Designing a nanobody against ribosomal protein uL18

The target is the bacterial large ribosomal subunit protein uL18: MRDKKKRKEELSEKRKKRVREKVKGNSLKPRLTVYKSLNHIYAQLIDDEEQSTLLGASSLSPEIRKSLNDKQNKTQISKTVGNYVAKLAKEKGIILVVFDRNRYRYHGRIRSLAEGAREGGLKF

The starting binder is a nanobody (VHH): QVQLVESGGGLVQPGRSLRLSCAASGYTISDAAVAWYRQAPGKQRELVASILLDGMTLYADSVKGRFTISRDNGKNTVYLQMNSLKPEDTAVYYCNVPDYDYWGQGTQVTVSS

Here is the predicted structure of the unmutated complex.
């Protein structure tokens, strides 16, 4: 296994903590946070006041994983995950969220997820 | 030579608990996200729970509040604590490292009176 990956995680954790101190959500306007890995993307709506996850979606669902084939599909899949998290949110009556990009730049897979969430009806 | 070995399955009555273990060898379990999937007879495999590098967890709605995924880096093992088991939880449970598509052999969980 590669020690370099663990160092990157540690640095990433420090930056994420800094961002979380500025971005918080609650049950009425939860925090839409994202995490991406080499081949997958994850999104959660978090109630920071109760410290609970209200809902989440990821590219780990079998239907989405069957569609993964190369790097070009990752942005489309990220948009699909964004749409799905928005669908789940609407079923629970959640429309307004605070977007938390963590340490990631707003482009590529992160932007695609956010665009999918907006198309699915989330406002942020 | 990466191996994921699930254990802890069995036959239990509704309302009881089981803890599944996924022991890894040839791979450091803290280096990537780890997920539990399950597949009931005649159904498609479904995502049950995942734990990310930063320790954040995701659960399927059908198990939220009853199941807990956790990781013990010292034992190189991921756990799925399953409380308040229901007949619809009956399935083969698989441990997976999604980024590298490593899978275990699965462990059977049967919830039946």
């Amino acid at each position: 296994m590669r020690d370099k990956k663990k160092r990157k995680e540690e640095l990433s954790e420090k930056r994420k903590k800094r961002v979380r101190e500025k971005v918080k959500g609650n049950s009425l306007k939860p925090r839409l946070t994202v995490y991406k890995s080499l081949n997958h993307i994850y999104a959660q709506l978090i109630d920071d006041e109760e410290q609970s996850t209200l809902l989440g979606a990821s590219s780990l669902s079998p239907e989405i994983r069957k569609s993964l084939n190369d790097k070009q599909n990752k942005t489309q899949i990220s948009k699909t995950v964004g749409n799905y998290v928005a669908k789940l949110a609407k079923e629970k009556g959640i429309i307004l969220v605070v977007f938390d990009r963590n340490r990631y730049r707003y482009h590529g897979r992160i932007r695609s997820l956010a665009e999918g969430a907006r198309e699915g009806g989330l406002k942020f | 030579q990466v191996q994921l070995v699930e254990s802890g399955g069995g036959l239990v009555q509704p309302g009881r608990s089981l803890r599944l273990s996924c022991a890894a060898s040839g791979y450091t379990i803290s280096d990537a996200a780890v997920a539990w999937y399950r597949q009931a007879p005649g159904k498609q495999r479904e995502l049950v729970a995942s734990i990310l590098l930063d320790g954040m967890t995701l659960y399927a709605d059908s198990v939220k509040g009853r199941f807990t995924i956790s990781r013990d880096n010292g034992k190189n093992t991921v756990y799925l604590q399953m409380n308040s088991l229901k007949p619809e939880d009956t399935a083969v449970y698989y441990c997976n490292v999604p980024d590298y598509d490593y899978w275990g052999q699965g462990t059977q969980v049967t919830v039946s009176s």

The site spans the target's strand residues Y35, K36, S37, H40, Y42, A43, Q44 and G56 to S58, loop residues L38, N39, L60, S61, R103 and Y104, and helix residues P62 and R65. Numbering is sequential along each chain, not by an antibody scheme.

All structures and outcomes here are predictions, with none measured in an experiment. Mutations are always in the binder, and each mutant is built on and compared with the baseline, the best design so far.

Q: In the binder's CDR2, L53 rests against target Y35, while in CDR3, D99 hydrogen-bonds to target S37 and the backbone of L38 and N39. What happens with L53T and D99L?

A: The mutant scores far below the baseline, and its placement on the target is uncertain. Leucine cannot replace aspartate's side-chain hydrogen bonds, and threonine offers less nonpolar surface than leucine. Either loss could be responsible.

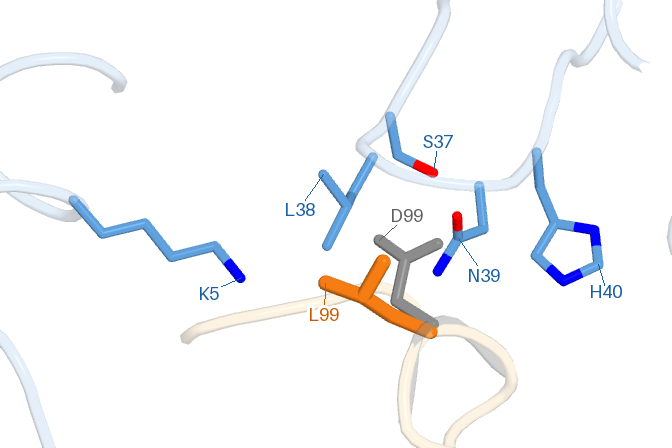
D99L overlaid on the baseline pose near target S37, L38, N39 and H40, with the old side chain gray, the new one orange and target residues blue. Dashes in these pictures mark polar contacts in a single prediction; the text counts only contacts that most of the models share.

Q: Binder S50 in CDR2 grazes target L60, and binder D101 in CDR3 forms a salt bridge with target R65. How do S50K and D101E fare?

A: Predicted affinity is far lower, and no reliable pose emerges. Lysine may bring too much bulk and charge beside a leucine. Glutamate keeps the negative charge, but its extra length could misalign the bridge.

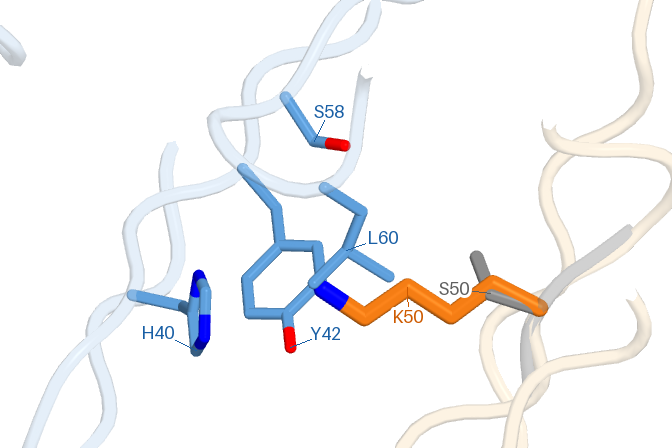
S50K overlaid on the baseline pose near target H40, Y42, S58 and L60.

Q: Binder Y27 in CDR1 has no lasting contact with the target. What does Y27F do?

A: It scores about level with the baseline and is not kept. Phenylalanine makes no lasting contact either, so the missing hydroxyl probably matters little to the interface.

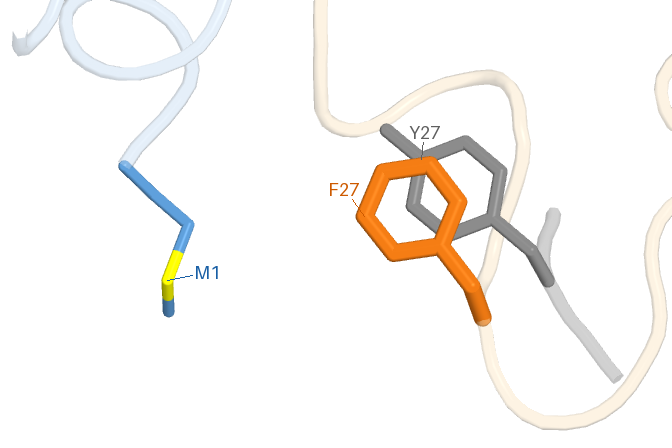
Y27F, shown with target M1.

Q: Binder T28 in CDR1 makes no regular target contact, whereas binder N96 in CDR3 hydrogen-bonds to target R65. What follows from T28Y and N96Q?

A: The pair is predicted to destabilize the complex greatly, leaving the pose unresolved. Glutamine's amide sits one carbon farther out and may miss the arginine, though the new tyrosine could also be at fault.

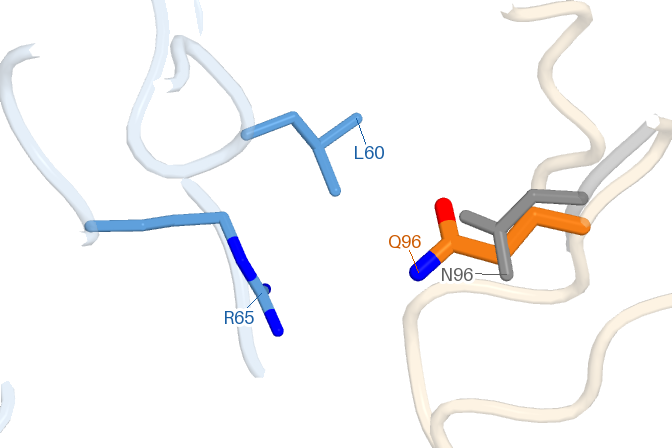
N96Q, shown with target L60 and R65.

Q: Binder A33 in CDR1 only brushes target Y42. What is the effect of A33V?

A: Predicted affinity is higher, and A33V joins the baseline. Valine now sits against target Y42, and binder Y100 gains contact with target L38. The two added methyl groups probably fill spare room beside the aromatic ring without burying a polar group.

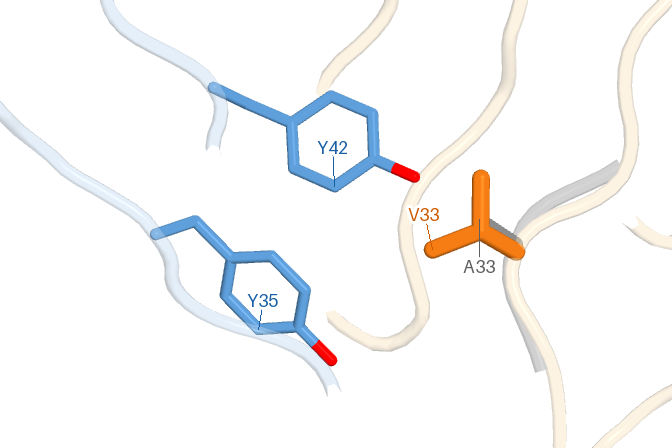
A33V, shown with target Y35 and Y42.

Q: Binder L58 in CDR2 lies across target Y42, Q44 and G56, and binder Y100 in CDR3 touches target L38. How does a mutant with L58Y and Y100V compare?

A: It scores far below the baseline, without a dependable pose. A rigid ring at 58 may fit poorly against the target's strands, while valine at 100 may be too short to reach the target's leucine.

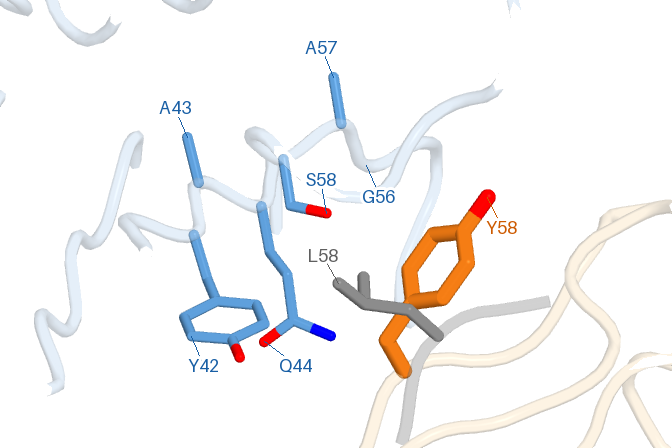
L58Y, shown with target Y42, Q44, G56 and A57.

Q: Binder D54 in CDR2 has no persistent partner in this baseline, and binder D99 bonds to the target's S37 to N39 stretch. What comes of D54W and D99I?

A: Predicted affinity is lower. The nanobody adopts a different pose, with W54 against target I46, Q51 and S52, and I99 against target K16, Y35 and N102 to Y104, including a backbone hydrogen bond to R103. Losing a polar anchor while adding two hydrophobic side chains may favor this rearrangement. A long list of new contacts need not mean a better design.

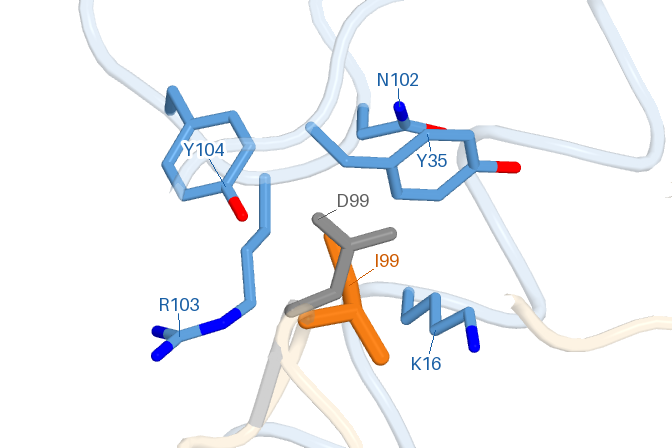
D99I, with the baseline binder overlaid on the mutant's pose, near target K16, Y35, N102, R103 and Y104.

Q: Binder L52 in CDR2 nestles against target Y35 and Y42, and binder D99 holds target S37, L38 and N39. What about L52M and D99Q?

A: This mutant falls far below the baseline in score, and its position is unclear. Glutamine can hydrogen-bond, but it is longer than aspartate and uncharged, so it may not suit the loop's backbone. Methionine's share in the result is unknown.

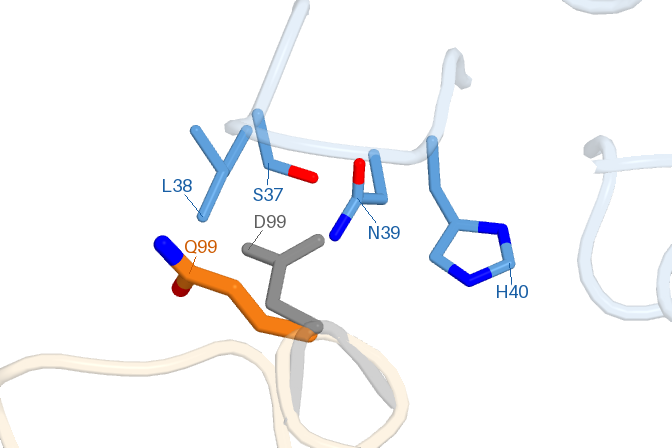
D99Q overlaid on the baseline pose near target S37, L38, N39 and H40.

Q: Binder N96 bonds to target R65, and binder D99 to target S37, L38 and N39. How does the complex respond to N96F and D99F?

A: The mutations are predicted to destabilize it severely, and no trustworthy pose remains. Phenylalanine cannot supply either set of side-chain hydrogen bonds, and two large rings may also crowd CDR3.

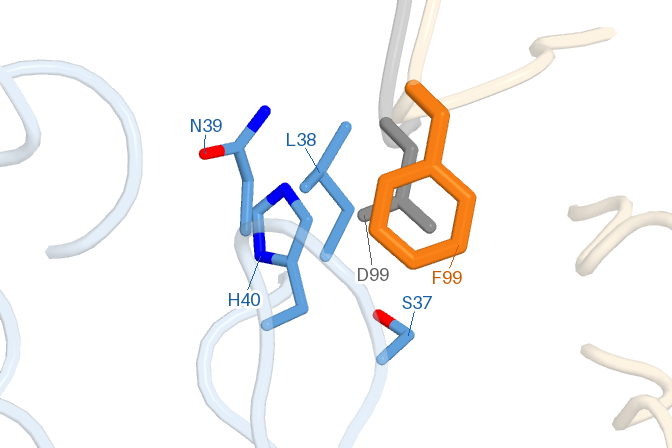
D99F overlaid on the baseline pose near target S37, L38, N39 and H40.

Q: Binder L52 touches target Y35 and Y42, while binder L58 touches target Y42, Q44 and G56. Where do L52W and L58Y leave the design?

A: It scores below the baseline. W52 spreads over target Y35, K36, H40, I41, Y42 and L60, while Y58 keeps Y42 and G56 but loses Q44. Binder M56 and T57 gain contacts, but binder V33 and L53 leave their tyrosine partners, and binder K64 loses a hydrogen bond to the backbone of target L54. The large rings seem to gain surface at their neighbors' expense.

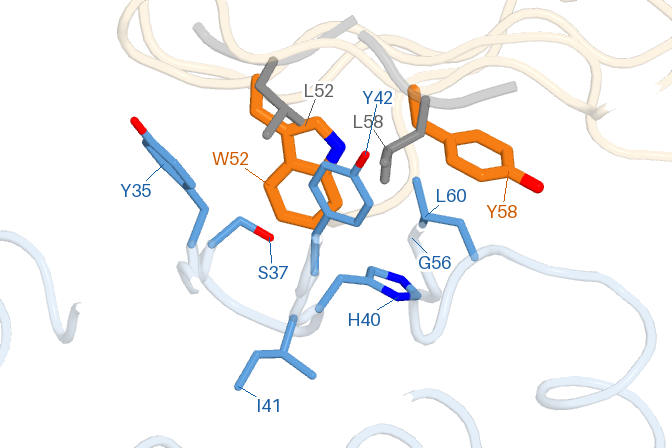
L52W and L58Y, shown with target Y35, H40, I41, Y42, G56 and L60.

Q: With binder L52 against target Y35 and Y42, what does L52I do alone?

A: Predicted affinity is lower. Isoleucine touches the same tyrosines, and binder L58 adds target A57. However, two hydrogen bonds disappear: binder Y37 to target R65, and binder K64 to target L54. Branching closer to the backbone may nudge the binder, although the local contacts do not explain the drop.

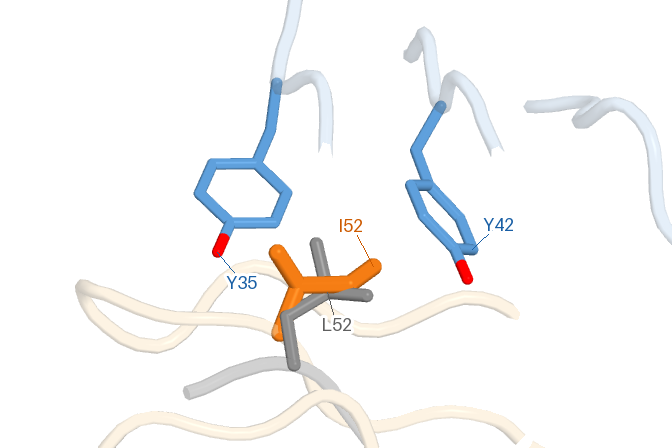
L52I, shown with target Y35 and Y42.

Q: Binder L52 meets the two target tyrosines, and binder D101 pairs with target R65. What results from L52Y and D101G?

A: The score is far below the baseline's, and the binder has no well-defined placement. Glycine removes the salt-bridging group and may loosen CDR3, while tyrosine could crowd position 52.

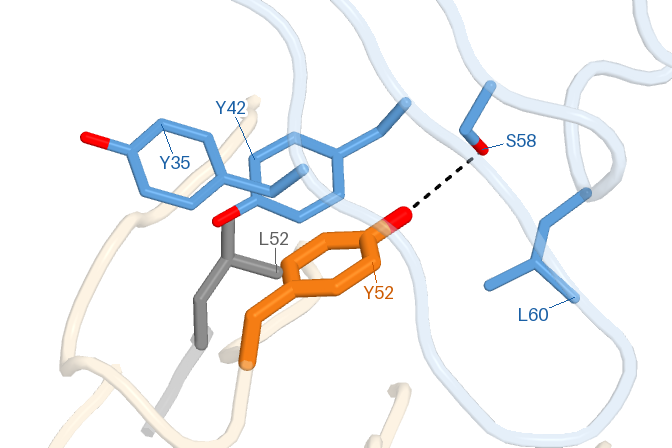
L52Y, shown with target Y35, Y42, S58 and L60.

Q: Binder A35 in CDR1 lightly contacts target L60, and binder L52 leans on target Y35 and Y42. How do A35Q and L52D turn out?

A: Predicted affinity is much lower, with the pose left in doubt. Both mutations put polar groups beside largely nonpolar surfaces, where shedding water is probably costly, particularly for the charged aspartate.

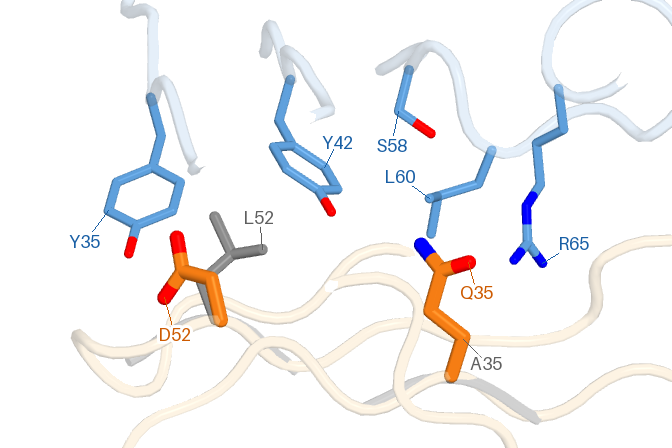
L52D and A35Q overlaid on the baseline pose near target Y35, Y42, L60 and R65.

Q: In CDR2, binder L53 contacts target Y35, and binder M56 contacts target Q44. What happens with L53M and M56I?

A: Together they are predicted to stabilize the complex, and both join A33V in the baseline. M53 reaches target S37, while I56 takes over the contact with target Y35. This arrangement may cover the strand more snugly, even though binder L58 loses target G56 and binder K64 loses its bond to target L54. Neither mutation can be credited alone.

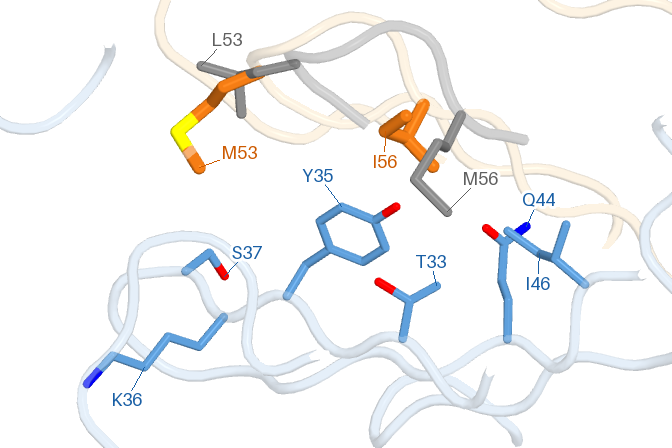
M56I and L53M, shown with target Y35, K36, S37 and Q44.

Q: Binder L52 still touches target Y35 and Y42, and binder L58 now touches target Y42 and Q44. How do L52I and L58M compare?

A: The mutant scores above the baseline, so both mutations are carried forward. I52 keeps the two tyrosines, M58 extends over target Y42, Q44, G56 and A57, and binder M53 adds target Y35. Flexible methionine plausibly follows the strand surface well. Since L52I alone scores lower in the earlier baseline, its effect may depend on its neighbors, or M58 may outweigh its cost.

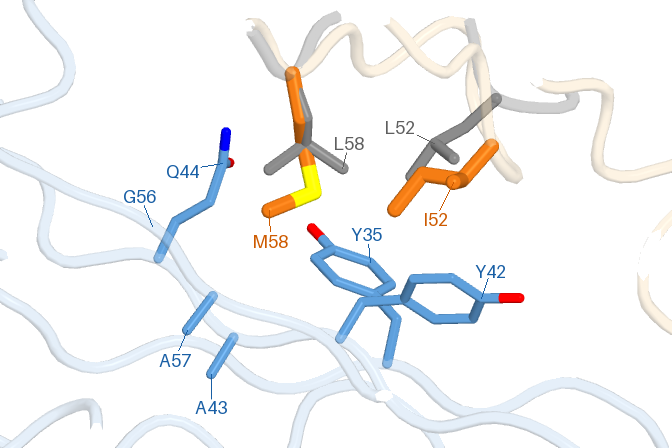
L58M and L52I, shown with target Y35, Y42, Q44, G56 and A57.

Q: Binder I52 sits against target Y35 and Y42, and binder M53 against target Y35 and S37. What do I52F and M53G do?

A: They are predicted to destabilize the complex sharply, and the pose becomes unreliable. Glycine strips away a contacting side chain, while phenylalanine may be too bulky beside the tyrosines.

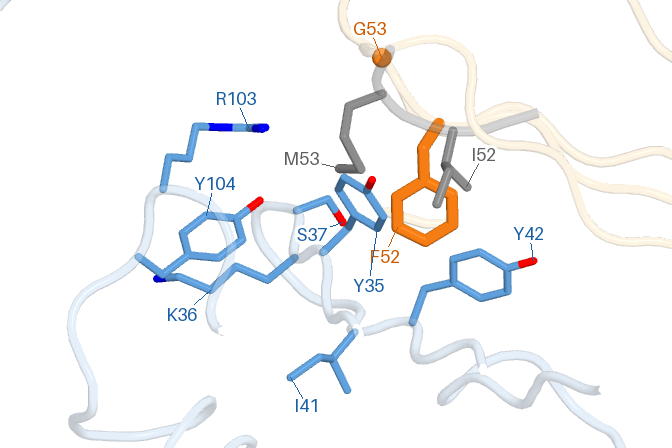
M53G and I52F, shown with target Y35, K36, S37 and Y42.

Q: Binder I52 contacts the target tyrosines, while binder P98 in CDR3 rests on target H40 and L60, its backbone bonding to R65. What is the outcome of I52F and P98S?

A: Predicted affinity is far lower, and no convincing pose is found. Serine gives up proline's rigidity and nonpolar ring. Still, this mutant shares I52F with the previous one, so the phenylalanine could account for both results.

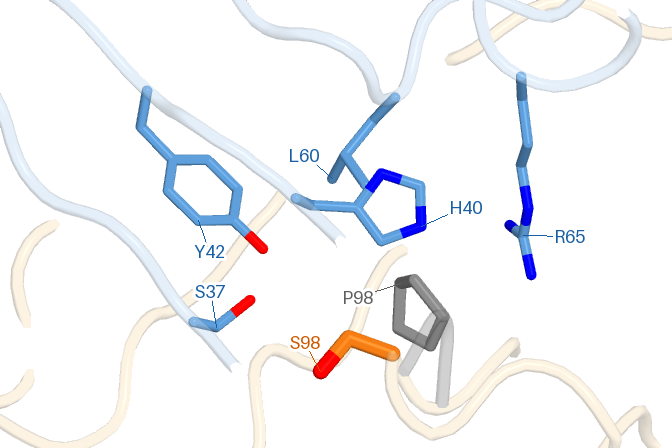
P98S overlaid on the baseline pose near target H40, Y42, L60 and R65.

Q: Binder I56 lies against target Y35, and binder V97 in CDR3 has no consistent target contact. How do I56N and V97A fare?

A: The mutant scores far below the baseline. N56 hydrogen-bonds to target Y35 and Q44, and A97 remains without a partner. Binder Y37 and D101 both lose target R65, and binder M53 loses target S37. The new bonds apparently fail to make up for lost nonpolar contact, or V97 may help shape CDR3 from within.

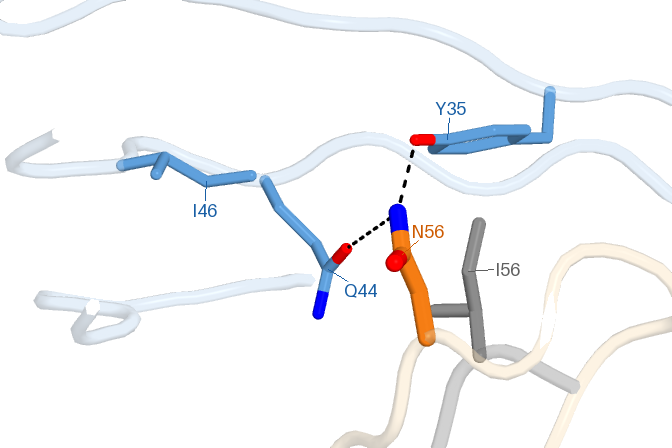
I56N, shown with target Y35, Q44 and I46.

Q: Binder D54 now forms a salt bridge with target R103, and binder M58 spans target Y42, Q44, G56 and A57. What follows from D54Q and M58Y?

A: Predicted affinity is much lower. Q54 finds no lasting partner, Y58 retains only target G56, and the pose shifts. Binder V33 gains target Y35, but framework Y37 loses its bonds to target L60 and R65, and framework L47 leaves L60. The lost charge and the rigid ring may both contribute. Every mutant with tyrosine at 58 scores lower, though always alongside another mutation.

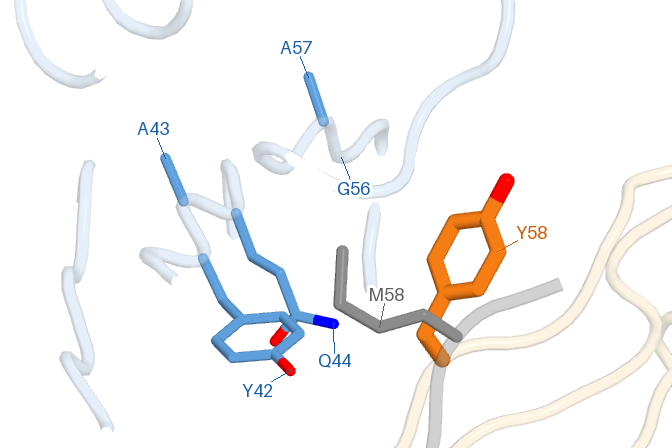
M58Y, shown with target Y42, Q44, G56 and A57.

The best design overall carries A33V, L52I, L53M, M56I and L58M. It scores far above the start, and its interface is predicted with confidence.

Its sequence is: QVQLVESGGGLVQPGRSLRLSCAASGYTISDAVVAWYRQAPGKQRELVASIIMDGITMYADSVKGRFTISRDNGKNTVYLQMNSLKPEDTAVYYCNVPDYDYWGQGTQVTVSS

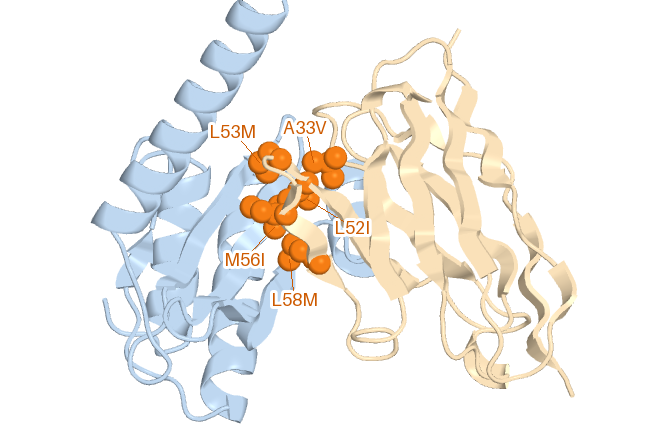
The whole final complex, with the target pale blue, the binder pale orange and the side chains that differ from the start as orange spheres.

For this target, the predictions favor moderately sized nonpolar side chains over the strands. Binder V33, I52, M53 and I56 cover target Y35 and Y42, while flexible M58 stretches from Y42 and Q44 to G56 and A57. Only V33 shows its benefit as a single mutation.

Around this patch, the predictions favor keeping the polar anchors. Binder D99 supplies a short acidic side chain for target S37, L38 and N39. Binder Y37, N96 and D101 hold target R65, binder D54 pairs with target R103, and the backbone of binder T57 bonds to target Q44. Further contact comes from binder Y37, L47 and P98 around target L60, and from binder Y100 on target L38.

The predictions disfavor aromatic rings at binder positions 52 and 58, polar replacements at 52 and 56, and substitutions at 96, 99 and 101. Those warnings come from paired mutations, so each is tentative for any one position. Overall, the favored binder refines its nonpolar fit against the two target tyrosines while preserving its hydrogen bonds and salt bridges to the S37 to N39 stretch and R65.